The target was coenzyme PQQ synthesis protein D (PqqD) from Eubacteriales.

Target sequence: MDMKESVKLKKQLNVTDLSGEKVMIDFESGKYFMIKGAGNDIWDLIQEEITVEDIINRLLGEYDVSREECTASVQEFLGKLKELDFI

Starting nanobody, numbered sequentially along its chain: EVQLVESGGGVVQPGGSLRLSCAASGFTLSRKVMYWYRQAAGIERELIARIKGFDRTNYVDSVKGRFTISRDNSENTMYLQMNSLRAEDTGLYYCAKPKGLVGLDPDDLIWGQGTLVTVSS

In silico complex, binder last:
Amino acid sequence: MDMKESVKLKKQLNVTDLSGEKVMIDFESGKYFMIKGAGNDIWDLIQEEITVEDIINRLLGEYDVSREECTASVQEFLGKLKELDFI
Amino acid sequence: EVQLVESGGGVVQPGGSLRLSCAASGFTLSRKVMYWYRQAAGIERELIARIKGFDRTNYVDSVKGRFTISRDNSENTMYLQMNSLRAEDTGLYYCAKPKGLVGLDPDDLIWGQGTLVTVSS
Repeated sequence: MDMKESVKLKKQLNVTDLSGEKVMIDFESGKYFMIKGAGNDIWDLIQEEITVEDIINRLLGEYDVSREECTASVQEFLGKLKELDFI
Repeated sequence: EVQLVESGGGVVQPGGSLRLSCAASGFTLSRKVMYWYRQAAGIERELIARIKGFDRTNYVDSVKGRFTISRDNSENTMYLQMNSLRAEDTGLYYCAKPKGLVGLDPDDLIWGQGTLVTVSS
């Protein structure tokens, strides 16, 4: 995804928050999702419109990770959400 | 190789205290997401506590106010201080970490071997 591209969660899901970890079931596919690690921070950030670049910068400020690893992880996570039509 | 080794489990009376340790090797645990889970006999592992960047913490309601997750970066070790223990706290306690920065799958964790906590009345 382009670094300047904006993303926002566009699908309303039944989400359970267990100590900062998001758990949800997609009843259409029957798939069970448990978001781990900094994925939970990404999930919180995309509740409002935000650019890919801003997500990366926010995570770099919190986690001990290289920009390269962070960018790859964010793009992979958002790519999975796009495949699921959540964004 | 990433390894997590729990220790400090044992038998304790209700109302007692116990401190668990999770020694980490193969990575530096500073500012990374780490978890404590527990498993009672016959049920699935339950997330009970999380620590993340700048030592921000989260707890499930059943342990909030009684358990404290922390870490010592110089020892590369995470802790769980358990106070006011109850019979329902009996179980195997595991530390865990995400395999990468993010995950969307329950199988995206690396686990320790567990340490047994028994609270006998």

All structures and changes in binding described here were predicted by computation, and none was measured at the bench.

## Variant 1: D105G

Asp105, in CDR3 of the binder, formed a backbone-to-backbone hydrogen bond with target Met34 and was replaced by glycine. The variant outperformed the starting nanobody in silico and became the working design. Gly105 kept the same bond, which requires no side chain, so the contacts did not explain the gain. One possibility is that the aspartate had brought a negative charge to the interface without a partner to offset the cost of shedding water.

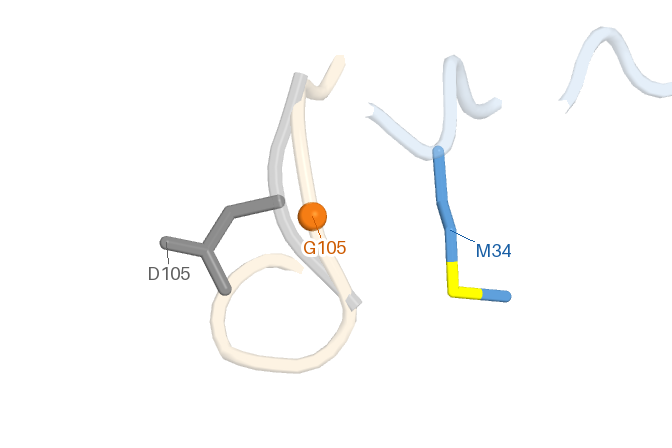
The D105G replacement beside target Met34, with the old side chain in gray, the new residue in orange and the target in blue. In every panel, a dashed line is a polar contact in that particular model; a bond that most other predictions lack is treated as absent in the text.

## Variant 2: G53S

Serine was introduced in CDR2 at Gly53, which only grazed target Glu62 and Tyr63. This variant underperformed the working design in silico and was set aside. It could not be placed on the target with confidence, leaving no new contacts to interpret. The position may need the small size of glycine or the backbone angles that it permits.

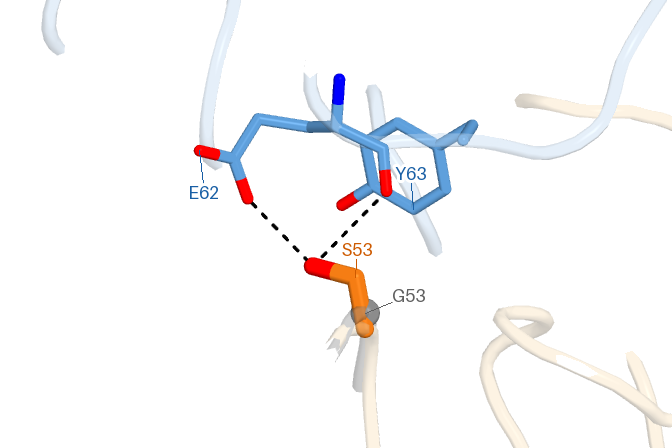
The G53S replacement near target Glu62 and Tyr63.

## Variant 3: F54G

The F54G replacement removed a CDR2 aromatic ring that had rested against target Glu62. In silico, the result outperformed the working design, and it was carried forward. The backbone of Gly54 now hydrogen-bonded to that glutamate, while binder Arg31 gained a main-chain bond with the backbone of target Asp64. A polar backbone group probably suited the acidic surface better than a phenyl ring, and losing the bulk may have let both loops settle.

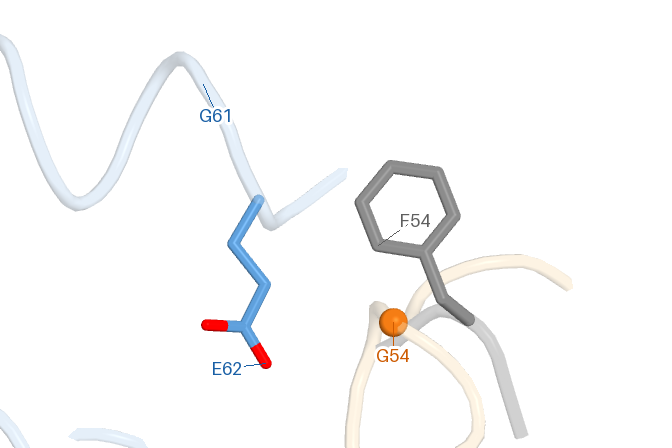
The F54G replacement with target Gly61 and Glu62.

## Variant 4: Y59Q

Tyr59 of CDR2, whose backbone hydrogen-bonded to target Ser19, was changed to glutamine. The variant outperformed the working design in silico and took its place. Gln59 retained the bond, whereas the neighbouring binder residue Val60 lost its own backbone bond to the same serine. These contacts offered no clear reason for the improvement.

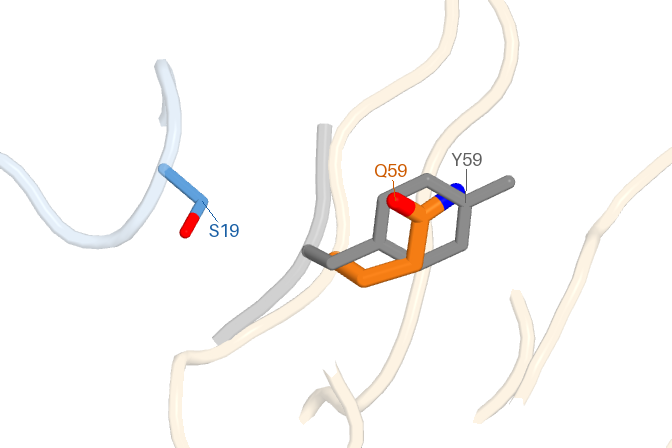
The Y59Q replacement beside target Ser19.

## Variant 5: G53S

Serine again replaced binder Gly53, whose backbone by this stage hydrogen-bonded to target Glu62. In this background, the variant underperformed the working design by a wide margin in silico. Ser53 bonded to the backbone of the glutamate, and binder Val60 regained its bond to target Ser19. In CDR1, however, Arg31 lost its packing on target Tyr63 and its backbone bond with target Asp64, and Lys32 lost its salt bridge to that aspartate. Even a small side chain here appeared to unsettle the adjacent loop.

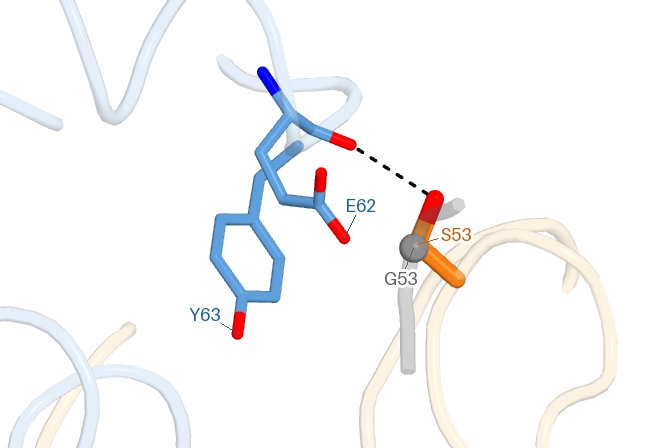
The G53S replacement with target Glu62 and Tyr63.

## Variant 6: K52R

Lys52 in CDR2 formed a salt bridge with target Asp41 and was exchanged for arginine. The replacement underperformed in silico, so lysine was retained. Arg52 preserved the salt bridge, but binder Gly53 lost its backbone bond to target Glu62. Positive charge alone thus seemed insufficient, perhaps because the broader guanidinium group displaced the neighbouring backbone.

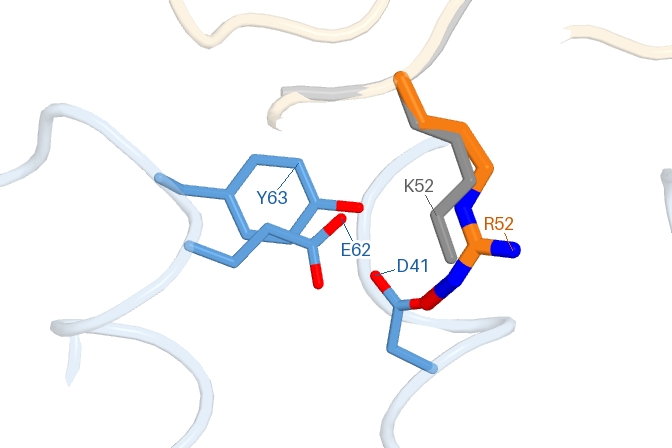
The K52R replacement among target Asp41, Glu62 and Tyr63.

## Variant 7: R31N

Asparagine replaced Arg31 of CDR1. On the target, this arginine hydrogen-bonded to the backbones of Gly61 and Glu62, lay against Tyr63 and Asp64, and shared a main-chain bond with Asp64. The variant markedly underperformed the working design in silico. Asn31 made only glancing contact with this loop, binder Lys32 lost its salt bridge, and binder Gly53 and Gly54 lost their bonds to target Glu62, although binder Val60 recovered its bond to target Ser19. Asparagine was probably too short to hold the loop in the same way.

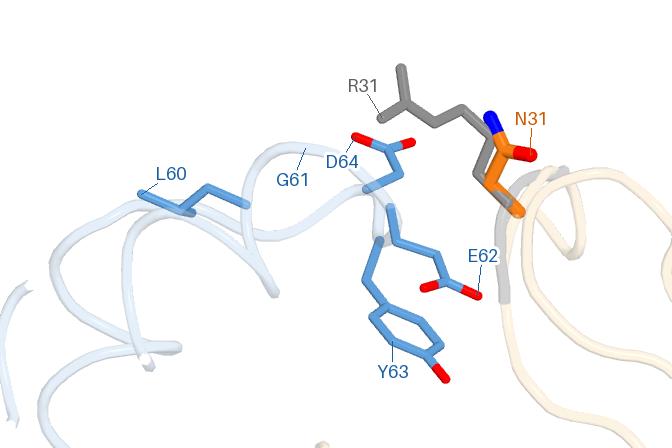
The R31N replacement alongside target residues Leu60 to Asp64.

## Variant 8: K32H

The next CDR1 residue, Lys32, which formed a salt bridge with target Asp64, was changed to histidine. In silico, this variant underperformed severely and was dropped. His32 hydrogen-bonded to the backbone of the aspartate in place of the salt bridge. Binder Leu47 also lost contact with target Glu21, and binder Gly53 and Gly54 no longer bonded to target Glu62. Being shorter and mostly uncharged at neutral pH, histidine was probably a poor partner for the carboxylate.

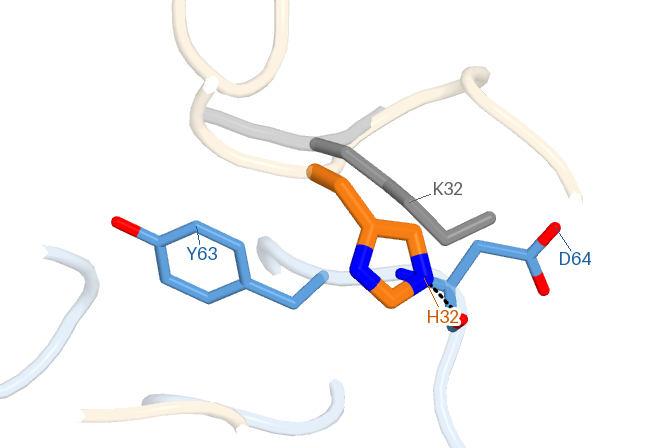
The K32H replacement near target Tyr63 and Asp64.

## Variant 9: Y35H

Histidine was next placed at Tyr35 of CDR1, which packed against target Glu21 and hydrogen-bonded both to that residue and to the backbone of target Gly37. The variant greatly underperformed the working design in silico, and no reliable arrangement of the complex emerged. The smaller imidazole ring presumably could not reach the partners available to the tyrosine hydroxyl.

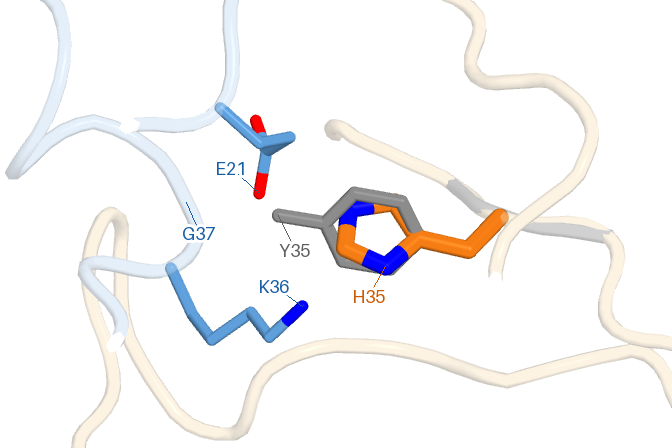
The Y35H variant laid onto the earlier design's pose, with target Glu21, Lys36 and Gly37.

## Variant 10: R50T

Threonine replaced Arg50 of CDR2, which lay against target Gly20 and Glu21, bonding to the backbone of the former and forming a salt bridge with the latter. The change underperformed in silico and was not kept. Thr50 bonded instead to target Ser19, which gained contacts from binder Leu47 and Asn58 but lost its bond with binder Gln59. Binder Arg56 also gained a salt bridge to target Asp41. These additions apparently did not compensate for losing the charge pair with target Glu21.

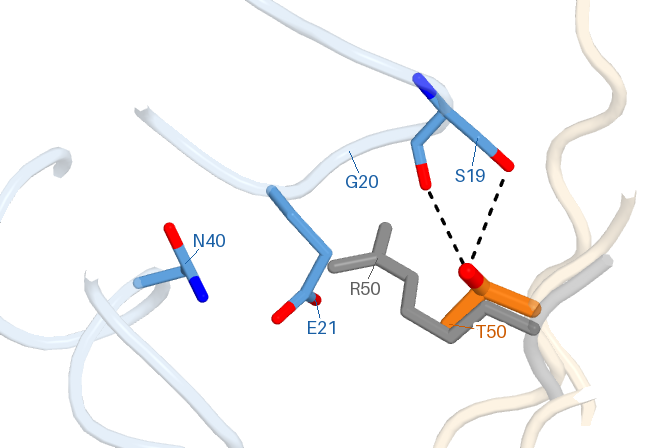
The R50T replacement with target Ser19, Gly20, Glu21 and Asn40.

## Variant 11: R31W

Binder Arg31, with its hydrogen bonds and packing along target Gly61 to Asp64, was changed to tryptophan. The variant underperformed the working design substantially in silico. Trp31 lay against target Glu62, Tyr63 and Asp64 and kept the main-chain bond with the aspartate. The arginine's bonds to the backbones of target Gly61 and Glu62 disappeared, as did those from binder Gly53 and Gly54 to the glutamate. Together with R31N, this suggested a need for a long hydrogen-bond donor that bulk could not satisfy.

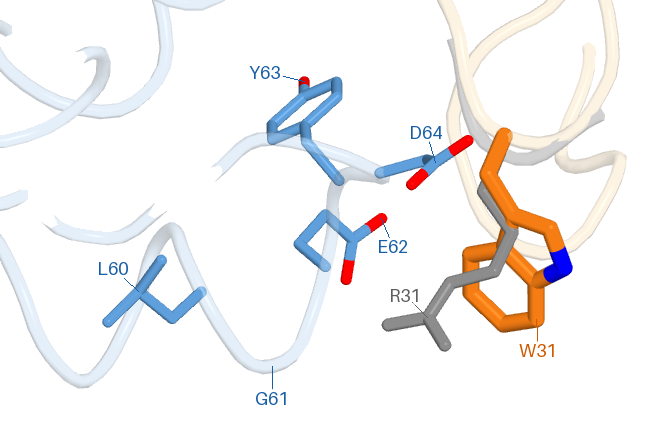
The R31W replacement alongside target residues Leu60 to Asp64.

## Variant 12: G105Y

Tyrosine was introduced at Gly105 of CDR3, which shared a backbone hydrogen bond with target Met34. The variant performed about as well as the working design in silico, and glycine stayed. Tyr105 kept the bond and leaned on target Phe33, while binder Val102 gained contact with target Ser73 and binder Leu104 a backbone bond with target Met34. Since such different residues fared alike, the earlier gain from D105G probably reflected removal of the aspartate more than any special property of glycine.

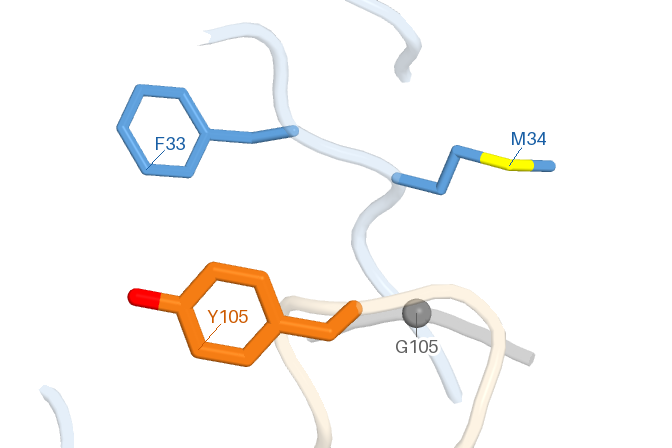
The G105Y replacement beside target Phe33 and Met34.

## Variant 13: G53D

Binder Gly53, bonded through its backbone to target Glu62, was replaced by aspartate. In silico, the variant underperformed the working design heavily, and its position on the target could not be predicted with confidence. Any crowding or backbone strain of the kind suspected for serine may have been compounded by repulsion between the new carboxylate and the target glutamate.

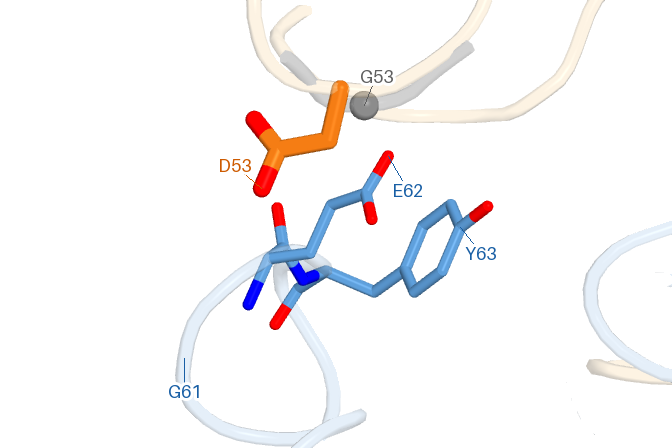
The G53D variant laid onto the earlier design's pose, with target Gly61, Glu62 and Tyr63.

## Variant 14: L104W

Leu104 of CDR3, which in the working design rested on target Ile35, was exchanged for tryptophan. This replacement outperformed the leucine in silico and was adopted. Trp104 kept that contact and extended to target Phe33, Phe77 and Lys80, while binder Val102 traded contact with target Ala38 for target Ser73. The broad indole probably covered this largely hydrophobic patch more completely, meeting both aromatic rings and perhaps the aliphatic stem of the lysine.

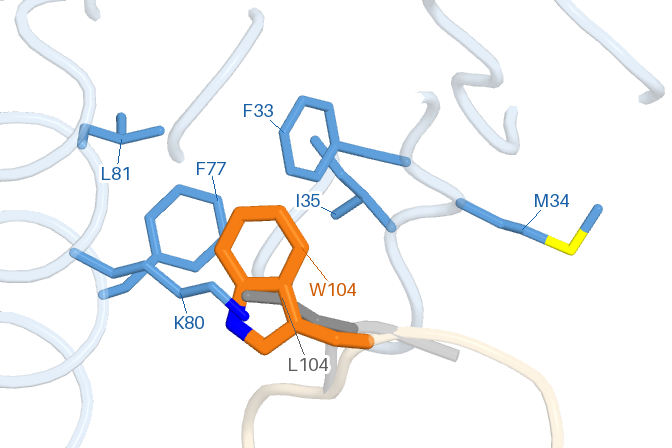
The L104W replacement among target Phe33, Met34, Ile35, Phe77, Lys80 and Leu81.

## Variant 15: G53N

Asparagine was placed at binder Gly53, which still made its backbone bond to target Glu62. The variant strongly underperformed the new working design in silico. Asn53 bonded to the backbone of the glutamate, and binder Val102 regained contact with target Ala38. However, binder Lys52 lost a salt bridge to target Glu62, and binder Arg31 lost its packing on target Tyr63 and its backbone bond with target Asp64. As with serine, the added side chain seemed to disturb the surrounding network.

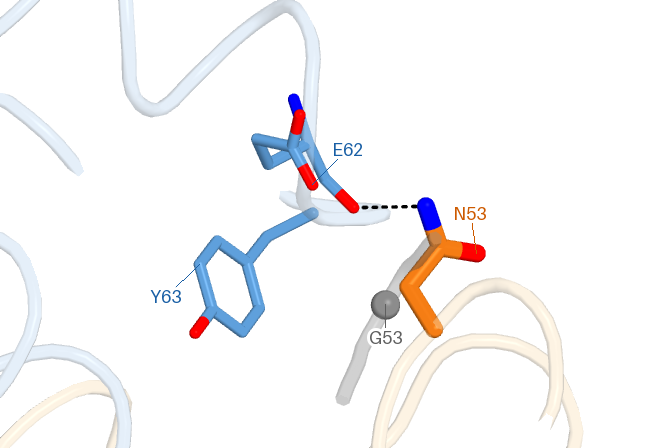
The G53N replacement near target Glu62 and Tyr63.

## Variant 16: G103W

Gly103 in CDR3, paired through its backbone with that of target Lys36, was changed to tryptophan. By a large margin, the variant underperformed the working design in silico. Trp103 kept the bond and contacted target Ala38, Gly39, Ile42, Leu59, Ser73, Val74 and Phe77, but the nanobody shifted on the target. New interactions formed, including salt bridges from binder Arg50 and Lys97 to target Asp41 and Asp64, respectively, while binder Arg31 lost contacts with target Gly61, Glu62 and Tyr63. Accommodating the indole probably forced the binder out of a more favorable orientation.

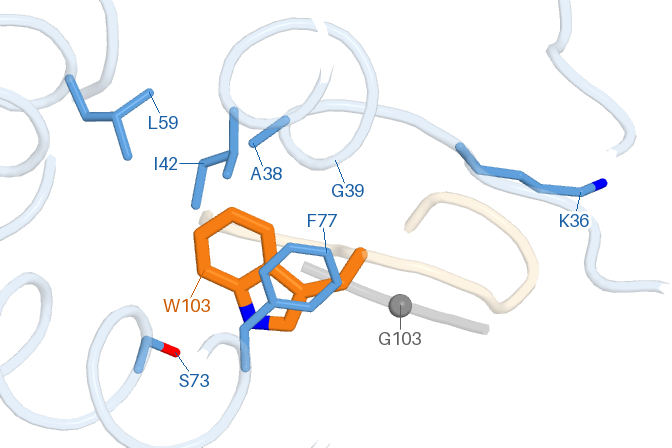
The G103W replacement with target Lys36, Ala38, Gly39, Ile42, Leu59, Ser73 and Phe77.

## Variant 17: G103D

Aspartate was then substituted for binder Gly103, the backbone partner of target Lys36. The variant underperformed sharply in silico and yielded no dependable model of the complex, so glycine was retained. A charge would probably be costly beside this mostly nonpolar surface, and the tryptophan result suggested that there was also little room for a side chain.

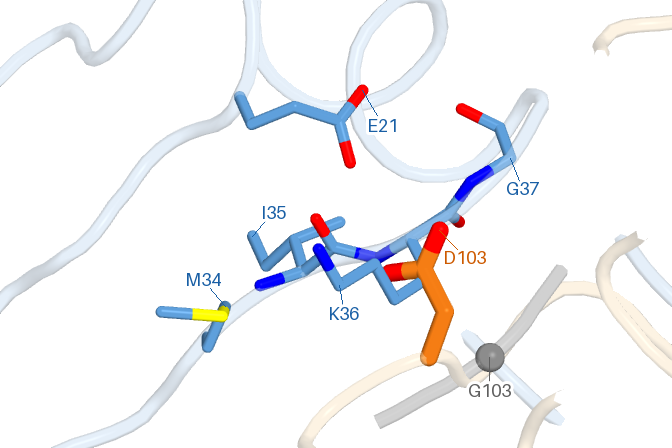
The G103D variant laid onto the earlier design's pose, with target Glu21 and Met34 to Gly37.

## Variant 18: V102I

Val102 of CDR3, in contact with target Gly39, Ser73 and Phe77, was lengthened to isoleucine. In silico, the variant was roughly level with the working design, which kept its valine. Ile102 preserved those contacts and also reached target Ala38. The site appeared to accept either branched hydrophobic residue, with no evident benefit from the extra carbon.

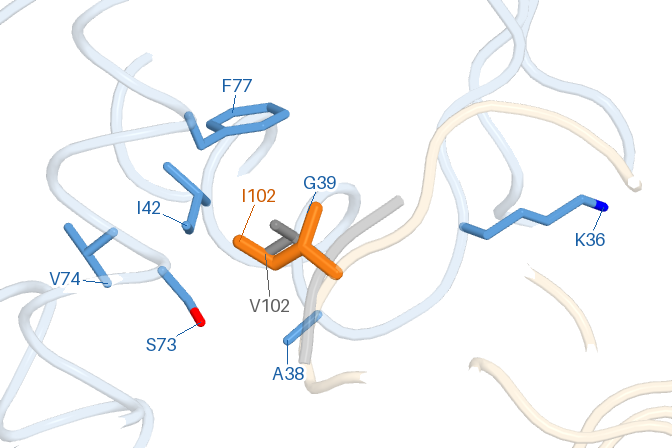
The V102I replacement among target residues including Ala38, Gly39, Ser73 and Phe77.

## Variant 19: G53Y

Tyrosine replaced binder Gly53, whose main chain hydrogen-bonded to target Glu62. The variant greatly underperformed the working design in silico. Tyr53 lay against target Glu62 and Tyr63 without making that bond. As with asparagine, binder Lys52 lost its salt bridge to the glutamate, and binder Arg31 lost its packing on target Tyr63 and its backbone bond with target Asp64. Small, acidic, amide and aromatic side chains had all fared poorly here, suggesting that the loop depended on the size or conformational freedom of glycine.

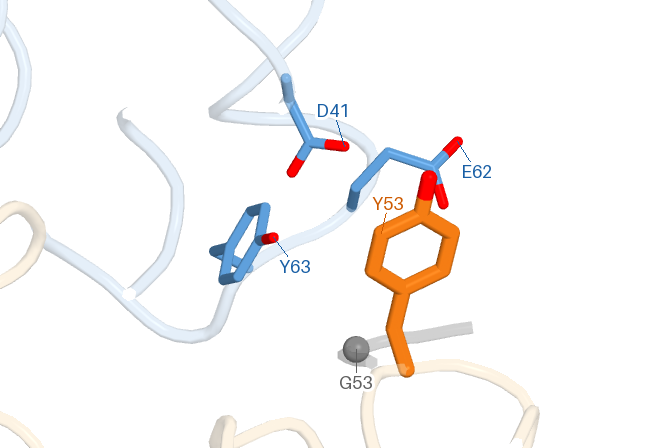
The G53Y replacement with target Asp41, Glu62 and Tyr63.

## The final design and the preferences of the target

The best design combined F54G, Y59Q, L104W and D105G. It far outperformed the starting nanobody in silico, and its interface was predicted with confidence.

Final sequence: EVQLVESGGGVVQPGGSLRLSCAASGFTLSRKVMYWYRQAAGIERELIARIKGGDRTNQVDSVKGRFTISRDNSENTMYLQMNSLRAEDTGLYYCAKPKGLVGWGPDDLIWGQGTLVTVSS

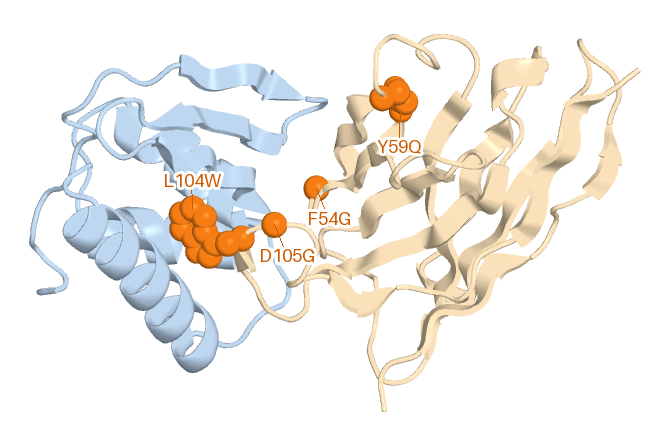
The final complex, with the target in pale blue, the binder in pale orange and the side chains that differ from the start as orange spheres.

The predictions favored long, positively charged side chains facing the acidic parts of PqqD. Binder Arg31 bonded to the target backbone from Leu60 to Glu62, while binder Lys32 paired with target Asp64, binder Lys52 with target Asp41 and Glu62, and binder Arg50 with target Glu21. Binder Tyr35 linked that last glutamate to the backbone of target Gly37. Every replacement tried at these positions was disfavored, even arginine for lysine. Nearby, glycine was preferred at binder positions 53 and 54, whose backbones met target Glu62, and glutamine was preferred to tyrosine at 59 for reasons that remained unclear.

In CDR3, the modelled interface combined backbone pairing with hydrophobic packing. Binder Leu101, Gly103 and Gly105 bonded to the main chain of target Ala38, Lys36 and Met34, respectively. The predictions favored tryptophan at binder position 104, over the patch around target Phe33, Ile35 and Phe77, and accepted valine or isoleucine at binder position 102 and glycine or tyrosine at 105. They argued against aspartate at binder positions 53, 103 and 105, and against every side chain tried at 53 or 103, where new local contacts came at the expense of those made by CDR1.